The target is the ribonuclease P protein component from Cryptobacteroides.

Target sequence: MDSRLSKTFTKRERLCGKGAISRLLSKGLSGYAGCIRFTCMPDNGDVCDRILVSVPKKLFRRAVKRNLLKRRIRESFRLQKHCLGDAACSDIMFVYNSKEVKSFNEVYQSIGKALETIRGAGRKSIPDRCSDNCPDAGGTSGDRESD

Starting minibinder sequence: SKKKKYKKIYKLMKKLFPKGYKKYKKYKKKEKEEEEDEVDEDTIDEMIDAYSAKGILDMSKKLKKAIKEEDDDEIDELIKDIKDFIKYYVILYQ

Co-folded model of the target and the binder:
């Protein structure tokens, strides 16, 4: 049963452990989509994608707002993770990147764009800058295997 | 010229991230002293800051090398990556 087809978000889908997070942060490829900075490391060797969600305290000092935005990011991922298709499971970090509390729809659209970029990178190197790689869709040049 | 523009960006990066290497080193020293498998929100923020600082330092070193070698394709790629990171950084620290 593919965890990407479920609309749940289980404990196993949480990226835990200092070692796994360190590997993601040191070796993962970063990109930007709307109000989201993301870092992805494909082929995590697990049966599901694992995500880490962060809303920086520098942007929102109140935990209530950070927790609201974390819930919006997790819900957006939960509803759209099927978009990753059959690609090998990934470790993914999503970091909120706006001074404003963006609506659920804006977060949803940002996460969707991030997942499309991640799916494209997981299949092969991203095409040259003149094809499908638009600046709004991703911040990196898109070579996810280069690290 | 293109080299002068890129050197201005390199100097700006160094000005904006003067403590990047120190922040990464402080985190790695703390990491050696505390072997923990479980992380909380504060630790995650600290890790993201430390590895982001390391990443920008690495990009700065790569940019300096690319300028010296006159590798225009690598310079363009690094400048794009650095501009994206600066946009992220400005949002965090304004």
């Amino acid at each position: 049963m593919d965890s990407r087809l479920s609309k749940t978000f289980t404990k196993r889908e949480r990226l835990c452990g200092k070692g796994a997070i360190s590997r993601l942060l040191s070796k993962g490829l970063s990109g930007y989509a709307g109000c989201i900075r993301f870092t992805c490391m494909p082929d995590n060797g697990d049966v599901c994608d694992r995500i880490l969600v962060s809303v920086p305290k520098k942007l929102f000092r109140r935990a209530v707002k950070r927790n609201l935005l974390k819930r919006r990011i997790r819900e957006s991922f939960r509803l759209q993770k099927h978009c990753l298709g059959d690609a090998a499971c990934s470790d993914i970090m999503f970091v909120y990147n706006s001074k404003e509390v963006k609506s659920f729809n804006e977060v949803y659209q940002s996460i969707g764009k991030a997942l499309e970029t991640i799916r494209g990178a997981g299949r092969k190197s991203i095409p040259d800058r003149c094809s499908d790689n638009c600046p709004d869709a991703g911040g990196t040049s898109g070579d996810r295997e280069s690290d | 010229s293109k080299k002068k523009k890129y050197k201005k960006i390199y100097k700006l990066m160094k000005k904006l991230f003067p403590k990047g290497y120190k922040k990464y080193k402080k985190y790695k020293k703390k990491e050696k002293e505390e072997e923990e498998d479980e992380v909380d929100e504060d630790t995650i923020d600290e890790m993201i800051d430390a590895y982001s600082a390391k990443g920008i330092l690495d990009m700065s070193k790569k940019l300096k090398k690319a300028i010296k070698e006159e590798d225009d394709d690598e310079i363009d790629e690094l400048i794009k990556d650095i501009k994206d990171f600066i946009k992220y950084y400005v949002i965090l620290y304004q």

All the structures and outcomes described here are computed predictions, and none has been measured.

The first design carries E36N and M47G. The binder's Glu36, in a loop, only grazes target Lys18, while Met47, on helix 2, rests against target Lys18, Ile21, Ser22 and Leu25. When these substitutions enter the starting design, predicted binding is weakened. Asn36 behaves much as the glutamate did, but Gly47 keeps only a faint touch on Leu25. The likely cost is the lost methionine packing, perhaps compounded by glycine's poor fit in a helix. The starting design remains the current lead.

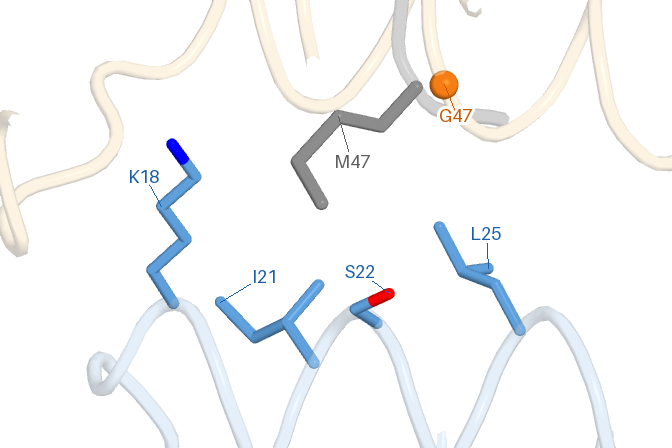
M47G beside target Lys18, Ile21, Ser22 and Leu25, with the old side chain gray, the new one orange and target residues blue. Throughout, dashed lines are the polar contacts of just the one model drawn; only those that persist from model to model count as bonds in the text.

Next come Y51N, I91N and Y93S. Binder Tyr51 lies against target Ser22, Leu25 and Ser26; on helix 3, Ile91 meets target Asn97 and Ser98, and Tyr93 meets target Lys58. Here, modelled binding gets much worse. Asn51 still touches Leu25 and hydrogen-bonds to its backbone, but Asn91 hardly reaches the target and Ser93 makes no lasting contact. Binder Asp84 and Tyr88 also let go of target Tyr32 and Arg37, respectively. Small polar groups probably cannot cover the surface that the larger side chains did.

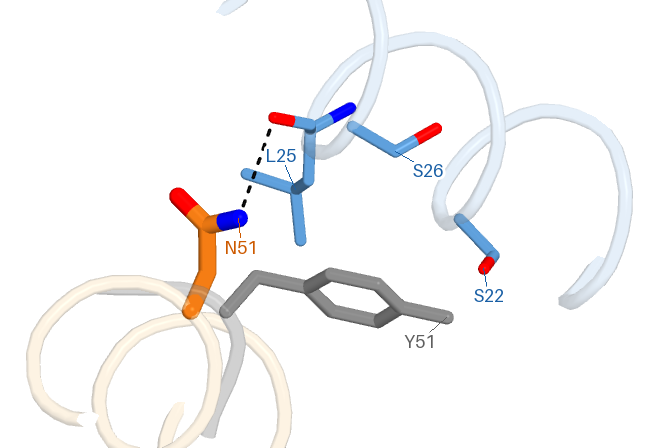
Y51N with target Ser22, Leu25 and Ser26.

D37L and D45K replace two lightly engaged binder aspartates: Asp37 in the loop, near target Gly17 and Lys18, and Asp45 on helix 2, near target Ser54, Pro56 and Lys57. The model suggests that the pair leaves affinity far lower than before. The binder can no longer be placed reliably, so there are no new contacts to read. Removing acids and adding a lysine beside target lysines may be electrostatically unfavorable.

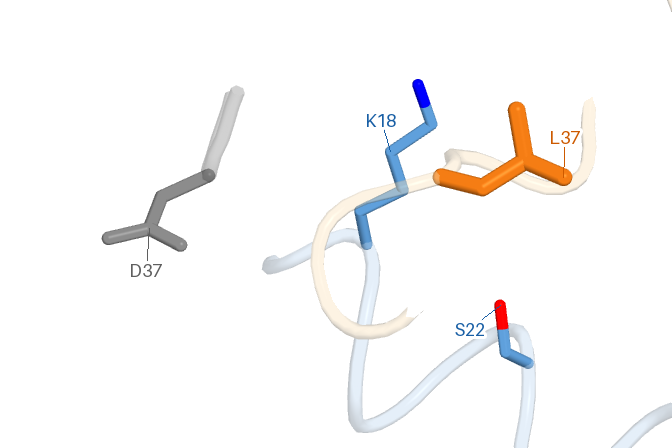
D37L laid onto the earlier design's pose, near target Lys18 and Ser22.

In the design with E31A, E41L and K80L, the outgoing Glu31 hydrogen-bonds from helix 1 to target Ser22, Glu41 forms salt bridges from helix 2 to target Arg66 and Lys70, and Lys80 has no regular partner on the target. Once these are introduced, the predicted interaction weakens sharply, leaving no trustworthy pose. Leucine cannot replace the salt bridges, which makes E41L a plausible culprit, though its effect is not isolated.

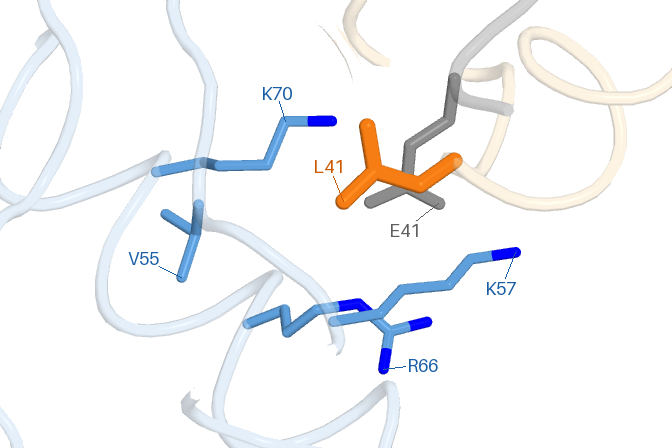
E41L with target Val55, Lys57, Arg66 and Lys70.

Y88E and I91T both alter helix 3. Binder Tyr88 nestles against target Tyr32, Arg37 and Asn97 and hydrogen-bonds to the arginine, while Ile91 covers target Asn97 and Ser98. When both enter the current lead, computed binding is greatly weakened. Glu88 still touches Tyr32 and gains a salt bridge to Arg37, but Thr91 only brushes Asn97, and binder Ser52 loses its hydrogen bond to Arg37. A charge pair apparently cannot make up for the aromatic and aliphatic bulk removed.

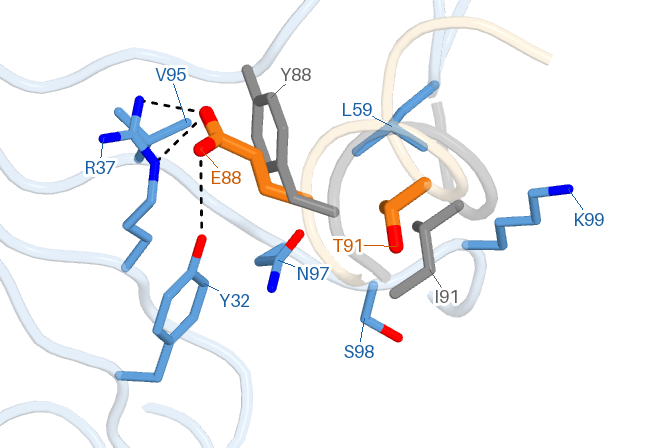
Y88E and I91T among target residues including Tyr32, Arg37, Asn97 and Ser98.

On the same helix, D84E lengthens the acid lying against target Tyr32, and I91Y puts a ring where isoleucine meets target Asn97 and Ser98. With this pair, predicted binding gets worse. Glu84 stays on Tyr32, but Tyr91 settles on target Leu59 and Lys99, and binder Tyr88 loses its hydrogen bond to target Arg37. The larger ring may disturb how the helix sits.

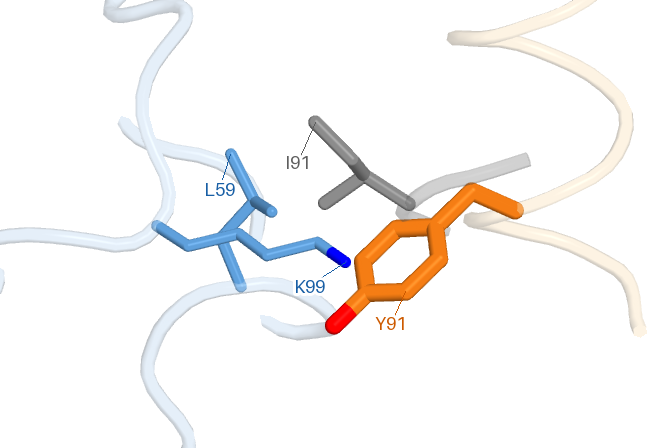
I91Y near target Leu59 and Lys99, with the old binder laid onto the new pose.

E34D and D45E change side-chain length while keeping charge. The binder's loop residue Glu34 skims target Lys18, and Asp45 just reaches target Ser54, Pro56 and Lys57. The model puts affinity higher than before, and this design becomes the current lead. Asp34 has no persistent contact, whereas Glu45 lies against Pro56 and Lys57 and hydrogen-bonds to the Lys57 backbone. The extra methylene probably supplies reach that aspartate lacked, although neither substitution is tested alone.

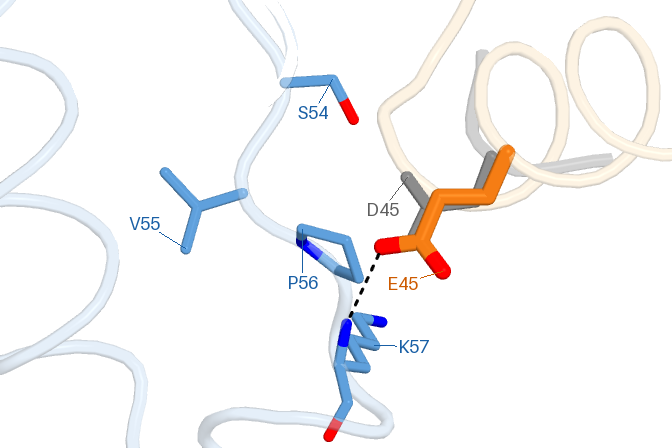
D45E with target Ser54, Val55, Pro56 and Lys57.

E41D and M47H are made on this new background, where binder Glu41 touches target Lys57 and pairs with Arg66 and Lys70, and binder Met47 contacts target Ile21 and Ser22. Once they are in place, the modelled interaction weakens greatly. Asp41 pairs only with Lys70, His47 meets target Lys18 and Ile21, and binder Ile91 leaves target Ser98. Aspartate seems too short to span the basic patch, and histidine may be a poor substitute for flexible, nonpolar methionine.

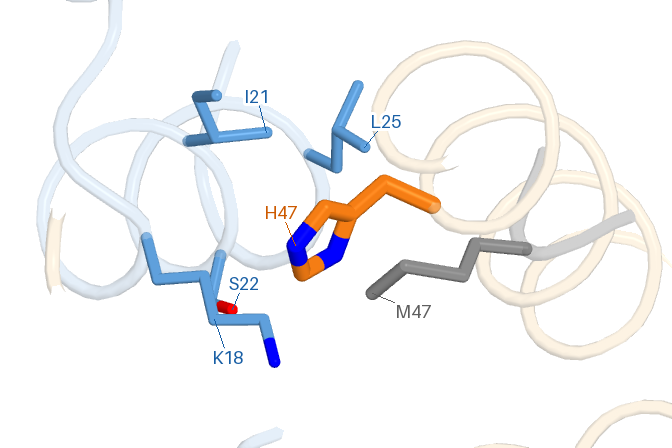
M47H by target Lys18, Ile21, Ser22 and Leu25, with the old binder laid onto the new pose.

E31Y, M47L and Y51V all face one target helix. Binder Glu31 touches its Ser22, Met47 its Ile21 and Ser22, and Tyr51 its Ser22, Leu25 and Ser26. When the three are introduced, predicted binding is severely weakened, and no dependable pose emerges. Reshaping so much of one surface may spoil the fit, but the blame cannot be divided.

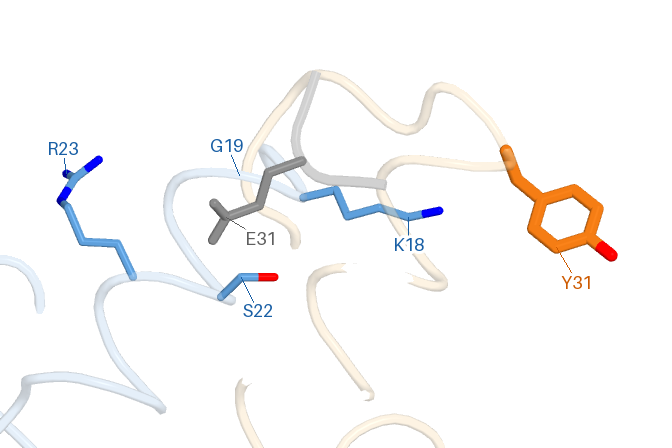
E31Y laid onto the earlier design's pose, near target Lys18, Gly19, Ser22 and Arg23.

Another design combines D37S, E45M and Q94M. Binder Asp37 grazes target Cys16, Gly17 and Lys18, Glu45 engages target Pro56 and Lys57, and the terminal Gln94 brushes target Lys99. Here, computed binding gets better, and all three are carried into the current lead. Ser37 forms a backbone-to-backbone hydrogen bond with Gly17, Met45 rests on Pro56, and Met94 makes a backbone hydrogen bond with Lys99. Binder Lys30 and Glu31 also gain packing against target Lys18 and Arg23, respectively. Methionine plausibly suits the nonpolar proline ring, and serine may let the loop settle closer.

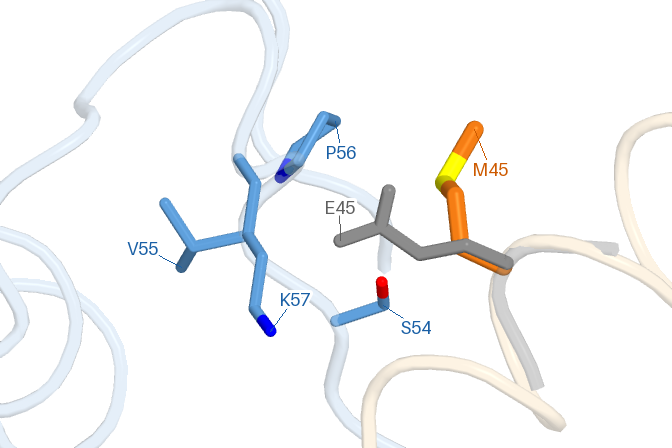
E45M with target Ser54, Val55, Pro56 and Lys57.

S37D, M45E and M94N revisit those binder positions, which now hold target Gly17, Pro56 and Lys99, respectively. The model suggests that they leave affinity far lower. Asp37 bonds to the backbone of target Lys18 instead, Glu45 recovers its bond to the target's Lys57 backbone, and Asn94 keeps the link to Lys99. Binder Lys30 and Met47, however, both lose their packing on Lys18. That packing may matter more than the added hydrogen bond.

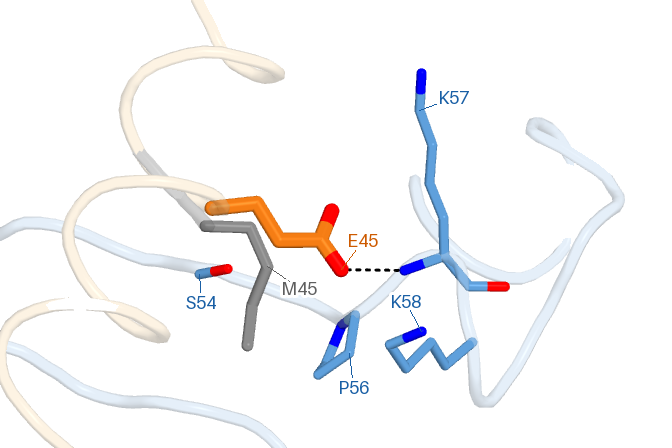
M45E with target Ser54, Pro56, Lys57 and Lys58.

L12R, M45E and M94N again replace the methionines at target Pro56 and Lys99, along with binder Leu12, which has no stable target contact. Once these are introduced, the predicted interaction weakens. Arg12 finds no partner, Glu45 touches target Pro56 and Lys57, and Asn94 holds Lys99. The binder shifts, gaining contacts with target Cys16 and Leu59 while its Lys30 leaves target Lys18. The drop is milder than in the previous design, which hints that keeping Ser37 helps, though L12R clouds the comparison.

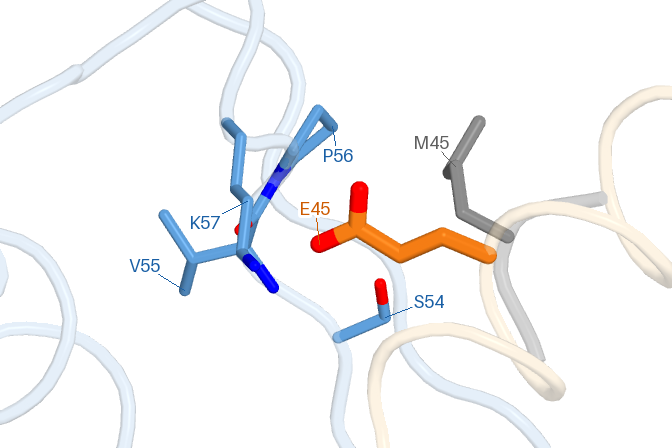
M45E near target Ser54, Val55, Pro56 and Lys57, with the old binder laid onto the new pose.

E35Q and L92Y alter a loop glutamate that skims target Cys16 through Gly19 and a helix 3 leucine seated against target Pro56, Lys58 and Leu59. When they enter the current lead, modelled binding is weakened. Gln35 stays peripheral, and Tyr92 keeps only Pro56. Binder Asp84 and Tyr88 also lose hold of target Tyr32 and Arg37, respectively, suggesting that the ring fits poorly and unsettles the helix.

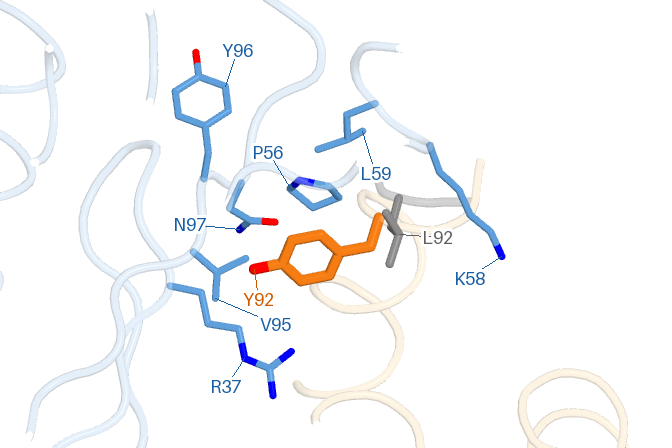
L92Y among target residues including Arg37, Pro56, Lys58 and Leu59.

E31V, M45W and D84M come next. Binder Glu31 now lies against target Ser22 and Arg23, with hydrogen bonds to Arg23 and Ser26; Met45 covers target Pro56, and Asp84 meets target Tyr32. With these three, predicted binding gets much worse, and the binder's placement becomes uncertain. Valine has no polar side chain to offer and tryptophan may crowd the proline, but there are no contacts to confirm either idea.

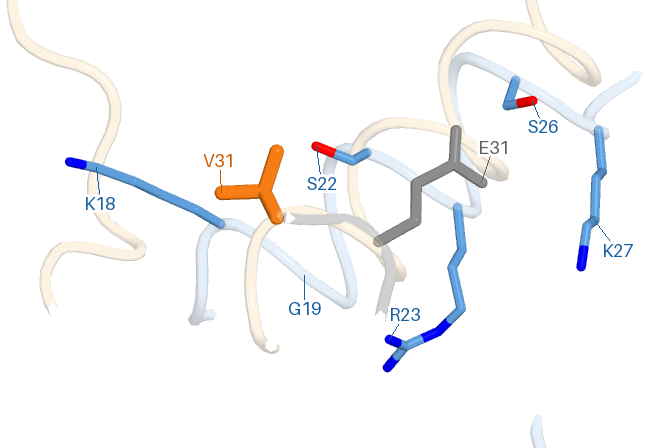
E31V laid onto the earlier design's pose, near target residues including Ser22, Arg23 and Ser26.

Y27F, E41D and D84E each swap in a close chemical relative. Binder Tyr27 has a backbone hydrogen bond with target Ser22, Glu41 bridges target Arg66 and Lys70, and Asp84 touches target Tyr32. The model puts affinity far lower than before. Phe27 and Glu84 preserve their contacts, but Asp41 again misses Arg66. Both designs containing E41D lose that salt bridge and fall steeply, which points to the importance of glutamate's length.

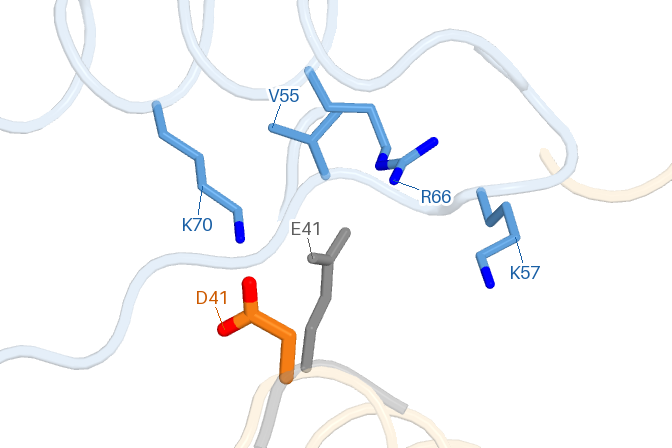
E41D with target Val55, Lys57, Arg66 and Lys70.

D34Q and M47G replace a loop aspartate with no lasting target contact and the methionine lying on target Lys18, Ile21 and Ser22. Once both are introduced, the computed interaction weakens greatly. Gln34 gains packing and a backbone hydrogen bond at Lys18, but Gly47 merely grazes target Leu25, and the pose shifts, rearranging the contacts of binder Lys30 and Glu31. As before, the missing methionine is the likeliest cause.

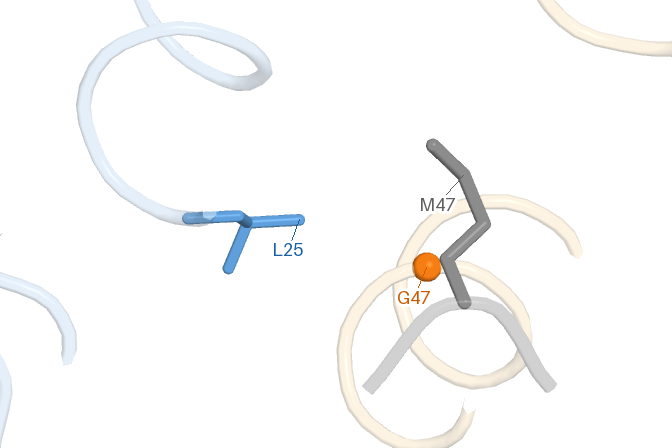
M47G beside target Leu25, with the old binder laid onto the new pose.

D42N and M94L change the helix 2 aspartate that forms a salt bridge with target Lys57 and the terminal residue bonded to target Lys99. When they are introduced, predicted binding is weakened. Asn42 offers Lys57 only a hydrogen bond, and Leu94 disengages. Binder Tyr93 gains a backbone hydrogen bond with target Lys58, but Glu41 loses its bridge to target Arg66, Asp84 its contact with target Tyr32, and Tyr88 its hydrogen bond to target Arg37. Neutralizing an acid beside this basic surface probably contributes.

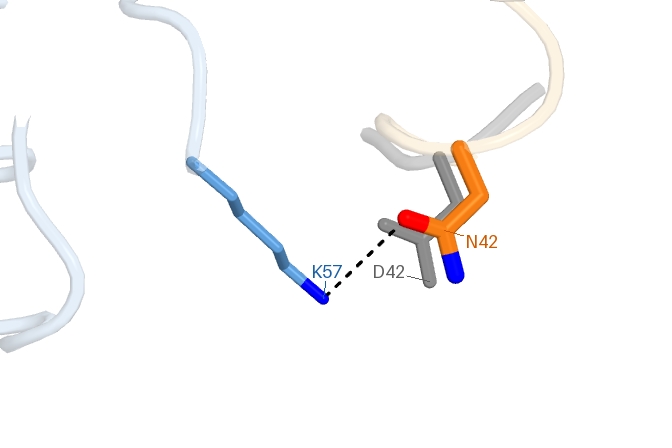
D42N with target Lys57.

The best design overall is the one made by D37S, E45M and Q94M. It differs from the start by E34D, D37S, D45M and Q94M, and is predicted to bind far better, with a confidently modelled interface.

Final sequence: SKKKKYKKIYKLMKKLFPKGYKKYKKYKKKEKEDEESEVDEDTIMEMIDAYSAKGILDMSKKLKKAIKEEDDDEIDELIKDIKDFIKYYVILYM

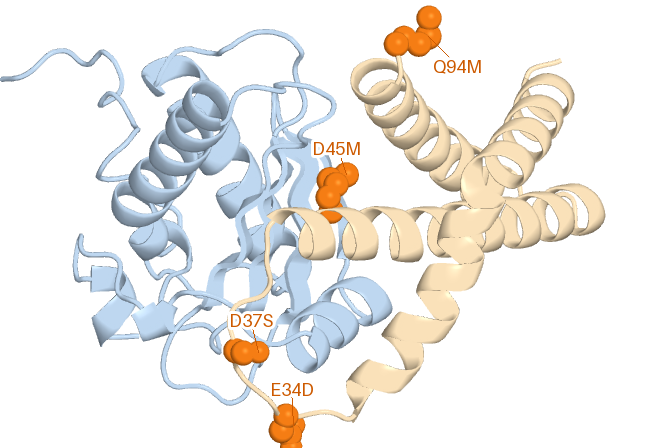
The final complex, with the target pale blue, the binder pale orange and the side chains that differ from the start as orange spheres.

The predictions favor a binder that combines well-placed acids with closely fitted nonpolar side chains, though each preference is inferred from substitutions made in groups. On helix 2, that means a glutamate at 41 long enough to reach target Arg66 and Lys70, and an aspartate at 42 for target Lys57. Beside them, the favored residues are flexible methionines at 45, on target Pro56, and at 47, on target Lys18, Ile21 and Ser22, with tyrosine at 51 over target Leu25.

On helix 3, the predictions favor Tyr88 against target Tyr32 and Arg37, Ile91 against target Asn97 and Ser98, and Leu92 against target Pro56, Lys58 and Leu59. Around the edge, they favor the binder's hydrogen-bonding Glu31, a small Ser37 by target Gly17, and Met94 by target Lys99, although a backbone contact does not explain the preference for methionine. They argue against shortening or neutralizing the salt-bridging acids, trading the packing residues for glycine or small polar groups, and placing aromatic rings at 45, 91 or 92.